The target was beta-2-microglobulin from Xenopus laevis.

Target sequence: ESNISPPVVKVYTAEPVDFGKTNEVICYVYNYHPPRLEMRLEKNGVEIPDCKQTDPSFQHNWKYYTTKSTHVHIDKGDKVECVVSHNGNPSKKYRLDIF

Starting antibody Fv, numbered sequentially along each chain: VH: QVQLVQSGAEVKKPGASVKVSCKASGYRFRLYEINWMRQAPGQGLEWMGWILPILGLETYADKFQGRVTFTLDTSISTAYMELSRLRSDDTAVYYCARKDILTNQNDLDYWGQGTLVTVSS VL: DVVMTQSPLSLPVTLGQPASISCRSSQSLVSYYGNNLLHWYLQKPGQSPQLLIYLASNRFSGVPDRFSGSGSGTDFTLKISRVEAEDVGVYYCMQTGQGPPTFGQGTKLEIK

A model of the two together, with the target as the first chain:
């Protein structure tokens, strides 16, 4: 039997979004097993380079969490997404809700 | 300056509950886990679990599941640990410590001063 | 759970001499991304633990350079190049690489 647990992904900012300003965007990925996970942050479909990323850390019941974060200049109309591939599966995109 | 200040020592009877506070200052409280550990007299350290303020997530070590509850008051940057149905072997110094969720460099980097909980009949 | 085994459990040292503490894990602590998720703490008498070394070999801010960490996988070492009186206390390794965090049993360093 497989013990694979798919990730839960939350995308948020350190401060409330204020258009025209730089904010810290955080992709928090948790509840997943095995700890094989690839992730990237994108702005308007273009990968944001040089993000900070943590190693998978134990959560509970052999499930893990990981974060990836960076500072992003956010204007009205921007699309900020976290792209996650777990255990070799096709990636999924998760969007930061920007009004 | 980063600081975690815990509530004072407690003496409890078996079967009671205790609630230990951990007040944080000098950093962005919502972005750090608060981990809880305990240390019985003359013994090593034991991890009890953590709570993450910004997402409201909490994890408990299996040994304490069902007896321990972590809560927060974010308006005063304070975390709480409540341990119920106390037994004499719960006598220990209880510590809070923080962990930065955005980097591996701050794994349990600052600890509270500890709170002695004594359970005796 | 990963078992962390420290040796020695008691370490009497002459002032000014080197000291070495070993920590062995029951499973590899290498993360998916290649880091060793092993950390060292010092608990001075009457105090809470303080972080010394993170990720096996990196000194935490303010930690004197006489402290160094090394090792990988399952075998890790903390070294003090010249022991000072303020180094007295119990040293713990802690792993965060596999399952719930677990600590070694501690190594008591004392001046003889």
């Amino acid at each position: 039997e497989s013990n694979i647990s798919p990730p839960v992904v939350k995308v948020y900012t350190a401060e409330p979004v204020d258009f025209g300003k730089t904010n810290e965007v955080i992709c928090y990925v948790y509840n997943y097993h095995p700890p094989r996970l690839e992730m990237r942050l994108e702005k308007n479909g273009v990968e944001i380079p040089d993000c900070k990323q943590t190693d998978p850390s134990f959560q509970h019941n052999w499930k893990y969490y990981t974060t990836k974060s960076t500072h992003v200049h956010i204007d009205k109309g921007d699309k900020v997404e976290c792209v996650v591939s777990h255990n070799g599966n096709p990636s999924k995109k998760y969007r930061l809700d920007i009004f | 300056q980063v600081q975690l200040v815990q509530s004072g020592a407690e003496v409890k009877k078996p079967g009671a509950s205790v609630k230990v506070s951990c007040k944080a200052s000098g950093y962005r409280f919502r972005l750090y886990e608060i981990n809880w550990m305990r240390q019985a007299p003359g013994q090593g350290l034991e991890w009890m679990g953590w709570i993450l303020p910004i997402l409201g997530l909490e994890t408990y070590a299996d040994k304490f599941q069902g007896r321990v509850t972590f809560t927060l008051d974010t308006s005063i940057s304070t975390a709480y640990m409540e341990l119920s149905r106390l037994r004499s072997d719960d006598t220990a110094v209880y510590y809070c410590a923080r962990k930065d969720i955005l980097t591996n460099q701050n794994d349990l980097d600052y600890w509270g001063q500890g709170t002695l909980v004594t359970v005796s009949s | 759970d990963v078992v962390m085994t420290q040796s020695p459990l008691s370490l009497p040292v002459t002032l000014g001499q080197p000291a070495s503490i070993s920590c062995r894990s029951s499973q590899s602590l290498v993360s998916y991304y290649g880091n060793n998720l092993l950390h060292w703490y010092l608990q001075k008498p009457g105090q809470s633990p303080q972080l010394l070394i993170y990720l096996a070999s990196n000194r935490f801010s303010g930690v004197p350079d006489r402290f160094s960490g090394s090792g990988s996988g399952t075998d890790f070492t903390l070294k003090i190049s010249r022991v000072e009186a303020e180094d007295v206390g119990v040293y713990y390794c802690m792993q965060t690489g596999q399952g719930p965090p677990t600590f070694g049993q501690g190594t008591k360093l004392e001046i003889k």

None of these binders was made or tested, so every structure and binding effect described here is a prediction.

## Step 1: CDR-L1 and CDR-L3

The light-chain replacements L:N35H and L:P100W were together predicted to be neutral. (Binder residues carry the prefix H: or L:, and target residues have none.) L:H35 hydrogen-bonded to and packed against D55, just as the asparagine had. L:W100 kept the proline's contact with F58, extended to H60 and bonded to the Q59 backbone. However, H:W50 and H:T59 lost their packing against Q59, which may have offset the gain. The starting design remained the incumbent, the best design so far.

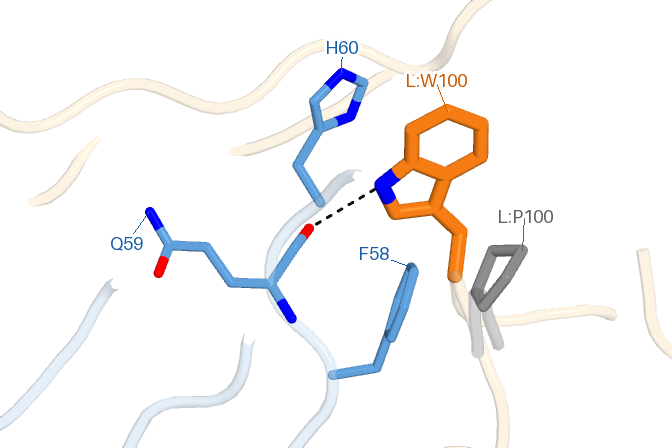
L:P100W beside F58, Q59 and H60, with the old side chain in gray, the new one in orange and target residues in blue. Dashes in these pictures mark polar contacts in a single prediction; only those that persist from model to model count as bonds in the text.

## Step 2: Neighbors in CDR-H3

Pairing H:N104S with H:Q105D was predicted to be neutral, and the incumbent stood. Serine preserved the asparagine's hydrogen bonds to the side chain and backbone of D55 but gave up packing against T54 and D55. This suggested that a small polar group could do much of the job. Neither H:Q105 nor H:D105 made steady contact with the target.

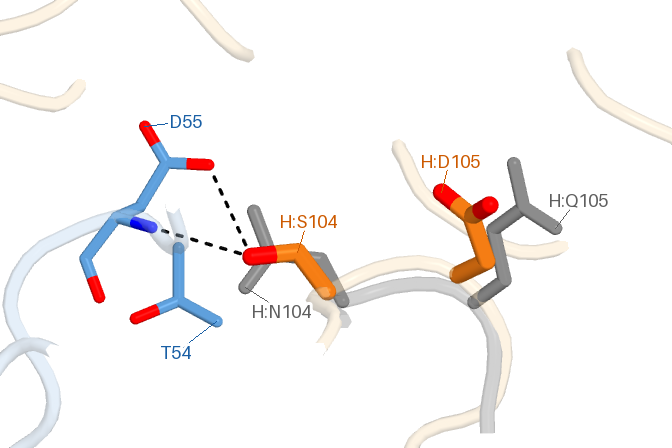
H:N104S and H:Q105D, shown with target T54 and D55.

## Step 3: A serine in CDR-L1

On its own, L:Y33S had a neutral predicted effect and was not kept. The tyrosine had lain against Q53, D55 and P56, with hydrogen bonds to Q53 and the L37 backbone. Serine exchanged all of this for a hydrogen bond to D55, whose carboxylate is a good partner for a hydroxyl. That bond, along with new heavy-chain bonds to H60 and the F58 backbone, may have compensated for the missing ring.

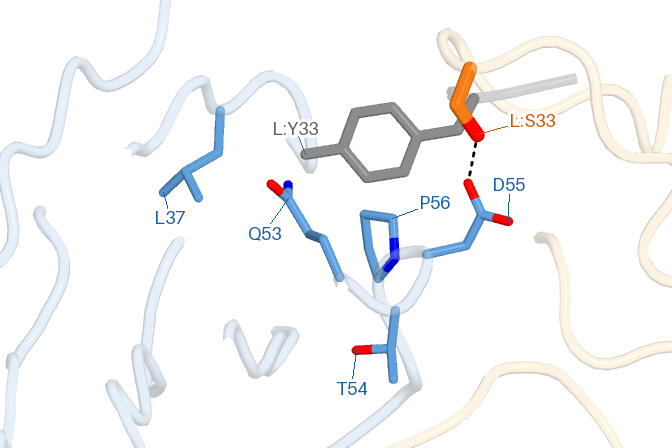
L:Y33S with target L37 and the stretch from Q53 to P56.

## Step 4: Both CDR3 loops

The prediction for H:N106R with L:G99F was neutral, leaving the incumbent in place. L:G99 had only grazed the target, whereas phenylalanine packed against the ring of F58. H:N106 had lacked a steady partner, and arginine brought its positive charge close to that of K52. Repulsion may have cancelled the benefit of the added packing, although H:R28 also lost its salt bridge to E24.

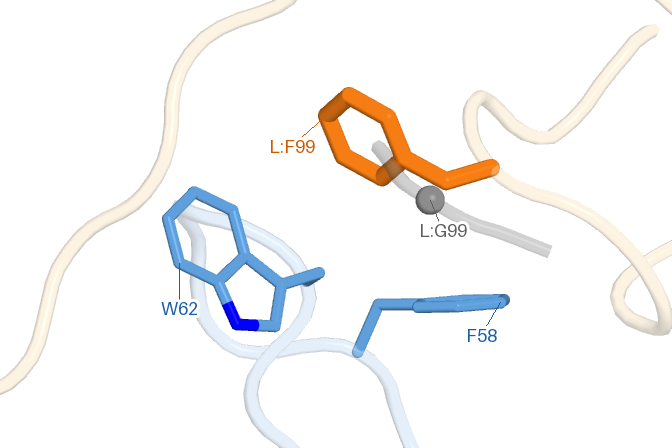
L:G99F with target F58 and W62.

## Step 5: Leucine and tyrosine in CDR-H3

H:K99L and H:L102Y were predicted to be neutral as a pair and were not carried forward. Leucine could not reproduce the lysine's hydrogen bonds to S57 and Y65, and it scarcely reached either residue. H:Y102 still packed against I26 but traded T67 for E24 and S69. With H:L52 and H:L57 also leaving Y28, the interface appeared to have redistributed its contacts without a net gain.

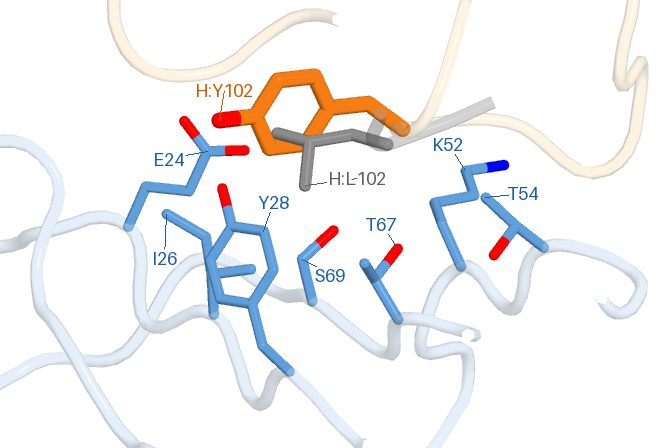
H:L102Y among target residues including E24, I26, T67 and S69.

## Step 6: Smaller polar side chains

Combining H:N104S with L:Y33N was predicted to be slightly deleterious, so the incumbent stayed. Both new residues hydrogen-bonded to D55, but the contacts their predecessors had made with L37, Q53, T54 and P56 disappeared. Neighboring L:Y32 also let go of R36 and E38. Each position had tolerated a smaller residue in an earlier step, so trimming both at once may have removed too much packing. An effect specific to L:N33 could not be excluded.

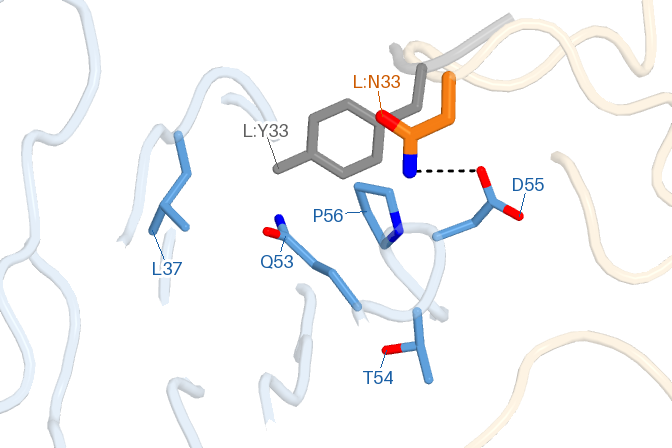
L:Y33N with target L37, Q53, T54, D55 and P56.

## Step 7: A valine in CDR-H2

H:L55V was predicted to be neutral and was set aside. Valine packed against Y12 and Y28, as leucine had, suggesting that these aromatic rings could accept a shorter aliphatic partner. Elsewhere, H:R30 gained a hydrogen bond to the T13 backbone, while H:W50 and H:T59 lost their packing against Q59.

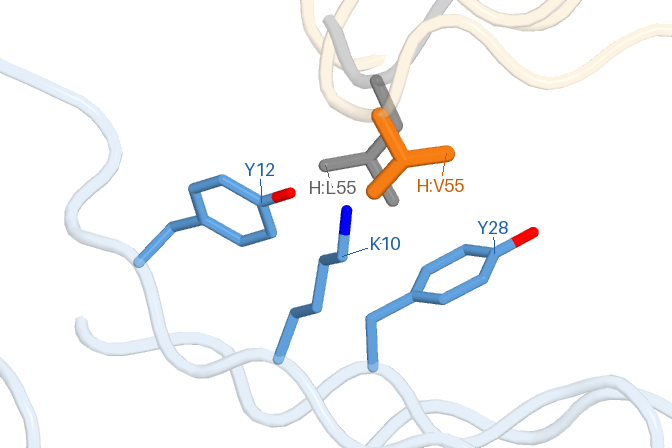
H:L55V with target K10, Y12 and Y28.

## Step 8: A phenylalanine in CDR-H2

The single replacement H:L57F was predicted to be beneficial, and this variant became the incumbent. Leucine had rested against Y28 and Y30, whereas phenylalanine lay against Y30 and Q59. Its broad, flat ring may have spanned these strand residues more effectively. Because nothing else was replaced, the improvement could be assigned to this position.

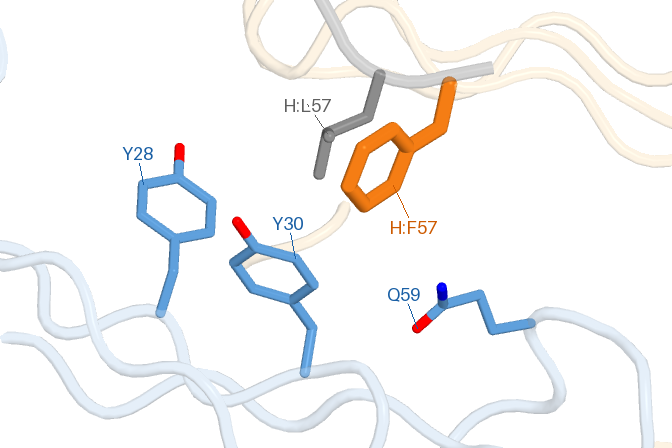
H:L57F with target Y28, Y30 and Q59.

## Step 9: CDR-H2 and CDR-L1

Together, H:F57L and L:Y32F were predicted to be deleterious, and the incumbent retained H:F57. The restored leucine touched Y30 but not Q59. In the light chain, removing the tyrosine hydroxyl eliminated a hydrogen bond to E38, although L:F32 packed along R36, L37 and E38. Undoing the previous step plausibly explained some of the decline, but the share due to L:Y32F was not isolated.

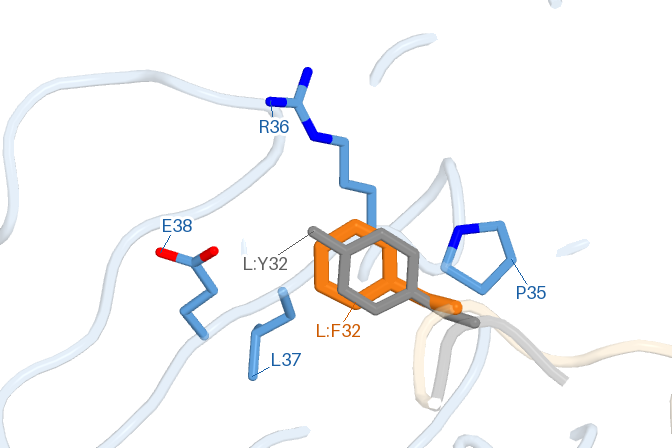
L:Y32F with target P35, R36, L37 and E38.

## Step 10: CDR-H2 and both CDR3 loops

The combination of H:F57L, H:I101P, H:N106R and L:G99F was predicted to be beneficial, and all four entered the incumbent. H:L57 returned to Y28 and Y30, giving up Q59. H:P101 lost the isoleucine's packing against Y65 but preserved the backbone hydrogen bond to T67. L:F99 packed against Q59 and H60, where glycine had offered no side chain, while H:R106, like the asparagine before it, had no steady partner. H:R28 also gained a salt bridge to E15.

Proline restricts backbone motion and may have favored a useful CDR-H3 shape. That reading fitted step 4, whose neutral variant differed from this one only in lacking the proline. Whether proline would help without H:R106 and L:F99 remained unknown.

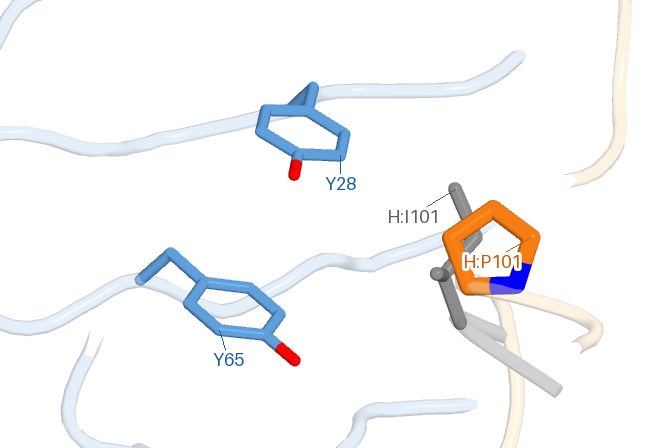
H:I101P with target Y28 and Y65.

## Step 11: CDR-H1 and CDR-H2

A strongly deleterious effect was predicted for H:L31G with H:L55M, and neither was kept. H:L31 had packed against A14 in a target loop, a contact that glycine could not maintain. Methionine retained the leucine's contacts with K10 and Y28 but shifted from Y12 to Y30. Farther away, H:D62 lost its hydrogen bond to H60. Reduced nonpolar contact and a more flexible CDR-H1 were plausible causes, though the methionine could also have contributed.

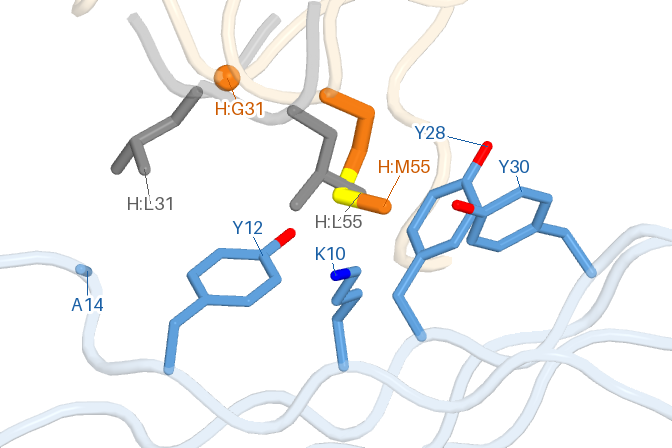
H:L55M and H:L31G with target K10, Y12, A14, Y28 and Y30.

## Step 12: Removing polar groups

H:K99L with L:Y32F was predicted to be slightly beneficial, giving a new incumbent. Unlike in step 5, H:K99 had no steady target contact to lose, and leucine made none either. L:Y32 had packed against P35 and P56, while L:F32 kept P56 and bonded to D55 through its backbone.

Contacts also shifted along CDR-H3. H:R106 packed against and hydrogen-bonded to Y65, and the H:L102 backbone bonded to K52, while H:P101 released T67. The small gain may therefore have been indirect, and it could not be credited to either replacement alone.

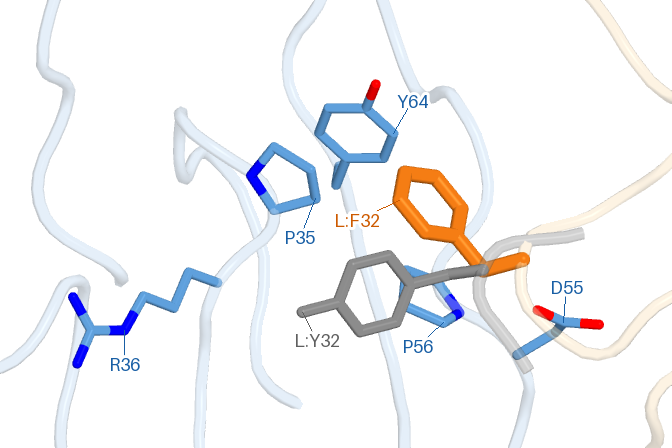
L:Y32F with target P35, R36, D55, P56 and Y64.

## Step 13: CDR-H2 and the light chain

Taken together, H:L55V, L:F32V, L:G97L and L:F99H were predicted to be neutral, so the incumbent was unchanged. H:V55 kept K10 and Y28 and exchanged Y12 for Y30. L:V32 lost the contacts with D55 and P56, and L:L97 found no steady partner where glycine had brushed F58. L:H99 replaced packing against Q59 and H60 with packing against F58 and a hydrogen bond to the Q59 backbone. That bond and new heavy-chain contacts may have balanced the losses.

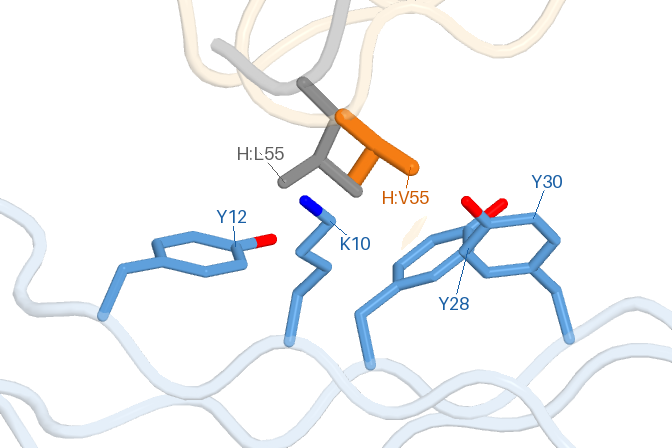
H:L55V with target K10, Y12, Y28 and Y30.

## Step 14: A longer amide in CDR-H3

The predicted effect of H:N104Q was neutral, and asparagine stayed. Glutamine, longer by one methylene, maintained the hydrogen bond to the D55 backbone and reached the backbone of Q53, but it no longer packed against T54 and D55. As with serine in step 2, the position seemed to accept a different length while the bond to the D55 backbone persisted.

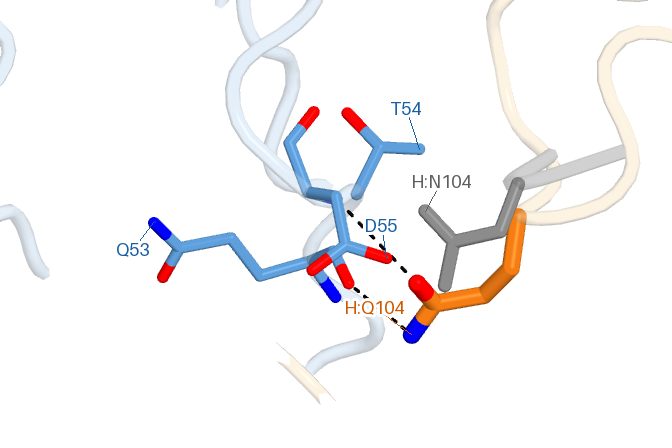
H:N104Q with target Q53, T54 and D55.

## Step 15: Neighbors in CDR-L1

L:F32Y and L:Y33S were jointly predicted to be slightly beneficial, and both passed into the incumbent. L:Y32 packed against D55 as well as P56, though without the phenylalanine's backbone bond to D55. L:S33 gave up the tyrosine's packing from T54 to P56, kept its backbone bond to D55 and added a side-chain bond to the same residue. Meanwhile, L:N35 lost its bond to D55. A short hydroxyl side chain may have suited this carboxylate, but L:Y33S alone had been neutral in step 3, so any advantage probably depended on its surroundings.

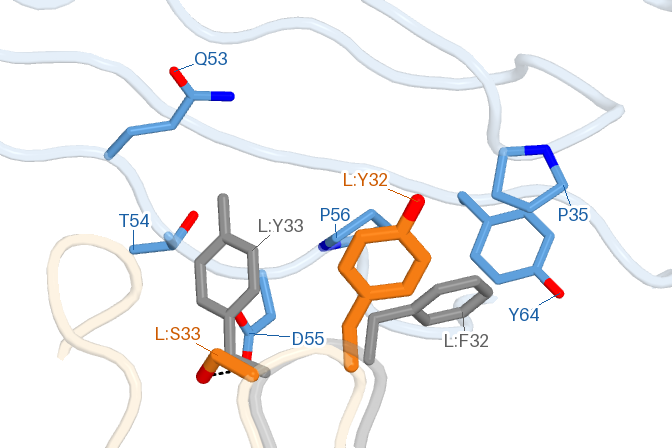
L:F32Y and L:Y33S with target residues including T54, D55 and P56.

## Step 16: Redistributing arginines

The set H:R28F, H:L55I, H:R106S and L:S31R was predicted to be neutral and was not adopted. H:F28 packed against E15 in place of the salt bridge, and H:S106 lost the arginine's hold on Y65. H:I55 added Y30 to the leucine's contacts with K10, Y12 and Y28. L:R31 exchanged the serine's bond to D55 for one to the P56 backbone and also lay against F58. Broader packing may have made up for the lost polar interactions.

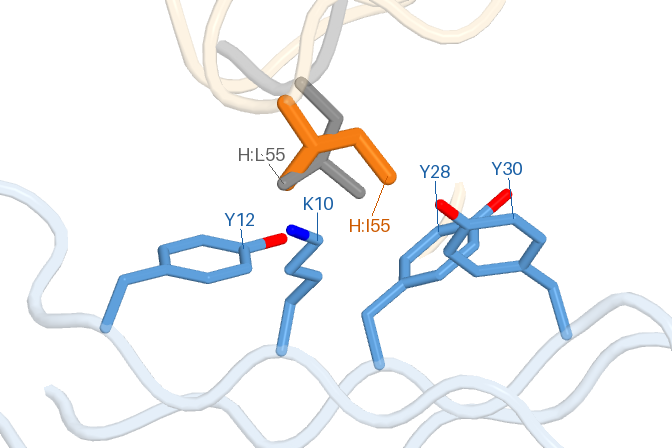
H:L55I with target K10, Y12, Y28 and Y30.

## What the predictions favored

The best design overall was the incumbent from step 15: VH: QVQLVQSGAEVKKPGASVKVSCKASGYRFRLYEINWMRQAPGQGLEWMGWILPILGLETYADKFQGRVTFTLDTSISTAYMELSRLRSDDTAVYYCARLDPLTNQRDLDYWGQGTLVTVSS VL: DVVMTQSPLSLPVTLGQPASISCRSSQSLVSYSGNNLLHWYLQKPGQSPQLLIYLASNRFSGVPDRFSGSGSGTDFTLKISRVEAEDVGVYYCMQTGQFPPTFGQGTKLEIK

It differed from the start by H:K99L, H:I101P, H:N106R, L:Y33S and L:G99F. Together, these replacements were predicted to be strongly beneficial, and the interface was modelled with confidence.

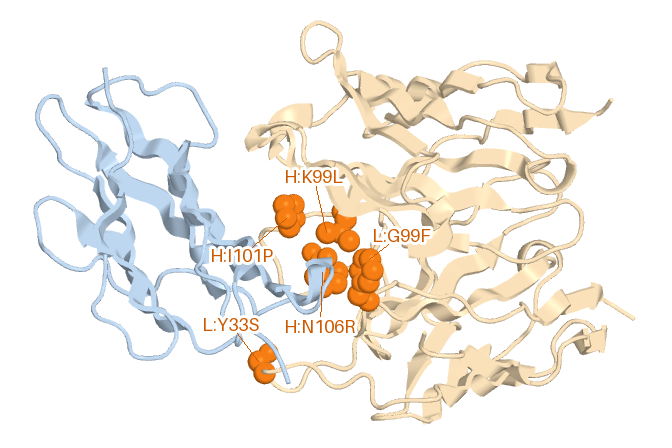
The final complex, with the target in pale blue, the binder in pale orange and side chains that differ from the start as orange spheres.

Over the target's strand residues Y12, Y28 and Y30, the predictions favored nonpolar side chains, supplied by H:L52, H:I54, H:L55 and H:L57. Valine was tolerated at H:55, and phenylalanine helped at H:57 in the starting background. H:L31 covered A14, H:L102 covered I26 and T67, and the aromatic L:F99 met F58, Q59 and H60. Proline at H:101 was favored in the company of H:R106 and L:F99.

Around the loop residue D55, the predictions favored hydrogen-bond donors, namely L:S31, L:S33 and H:N104, with the ring of L:Y32 packed alongside. Other polar contacts joined H:E33 and H:R106 to Y65, H:R28 to E15, and the framework residue H:D62 to H60.

The combinations to avoid, by prediction, were glycine at H:31 with methionine at H:55 above all, then H:F57L with L:Y32F, and more mildly H:N104S with L:Y33N. A new local contact often came with losses elsewhere, so the predicted value of a side chain depended on the rest of the interface.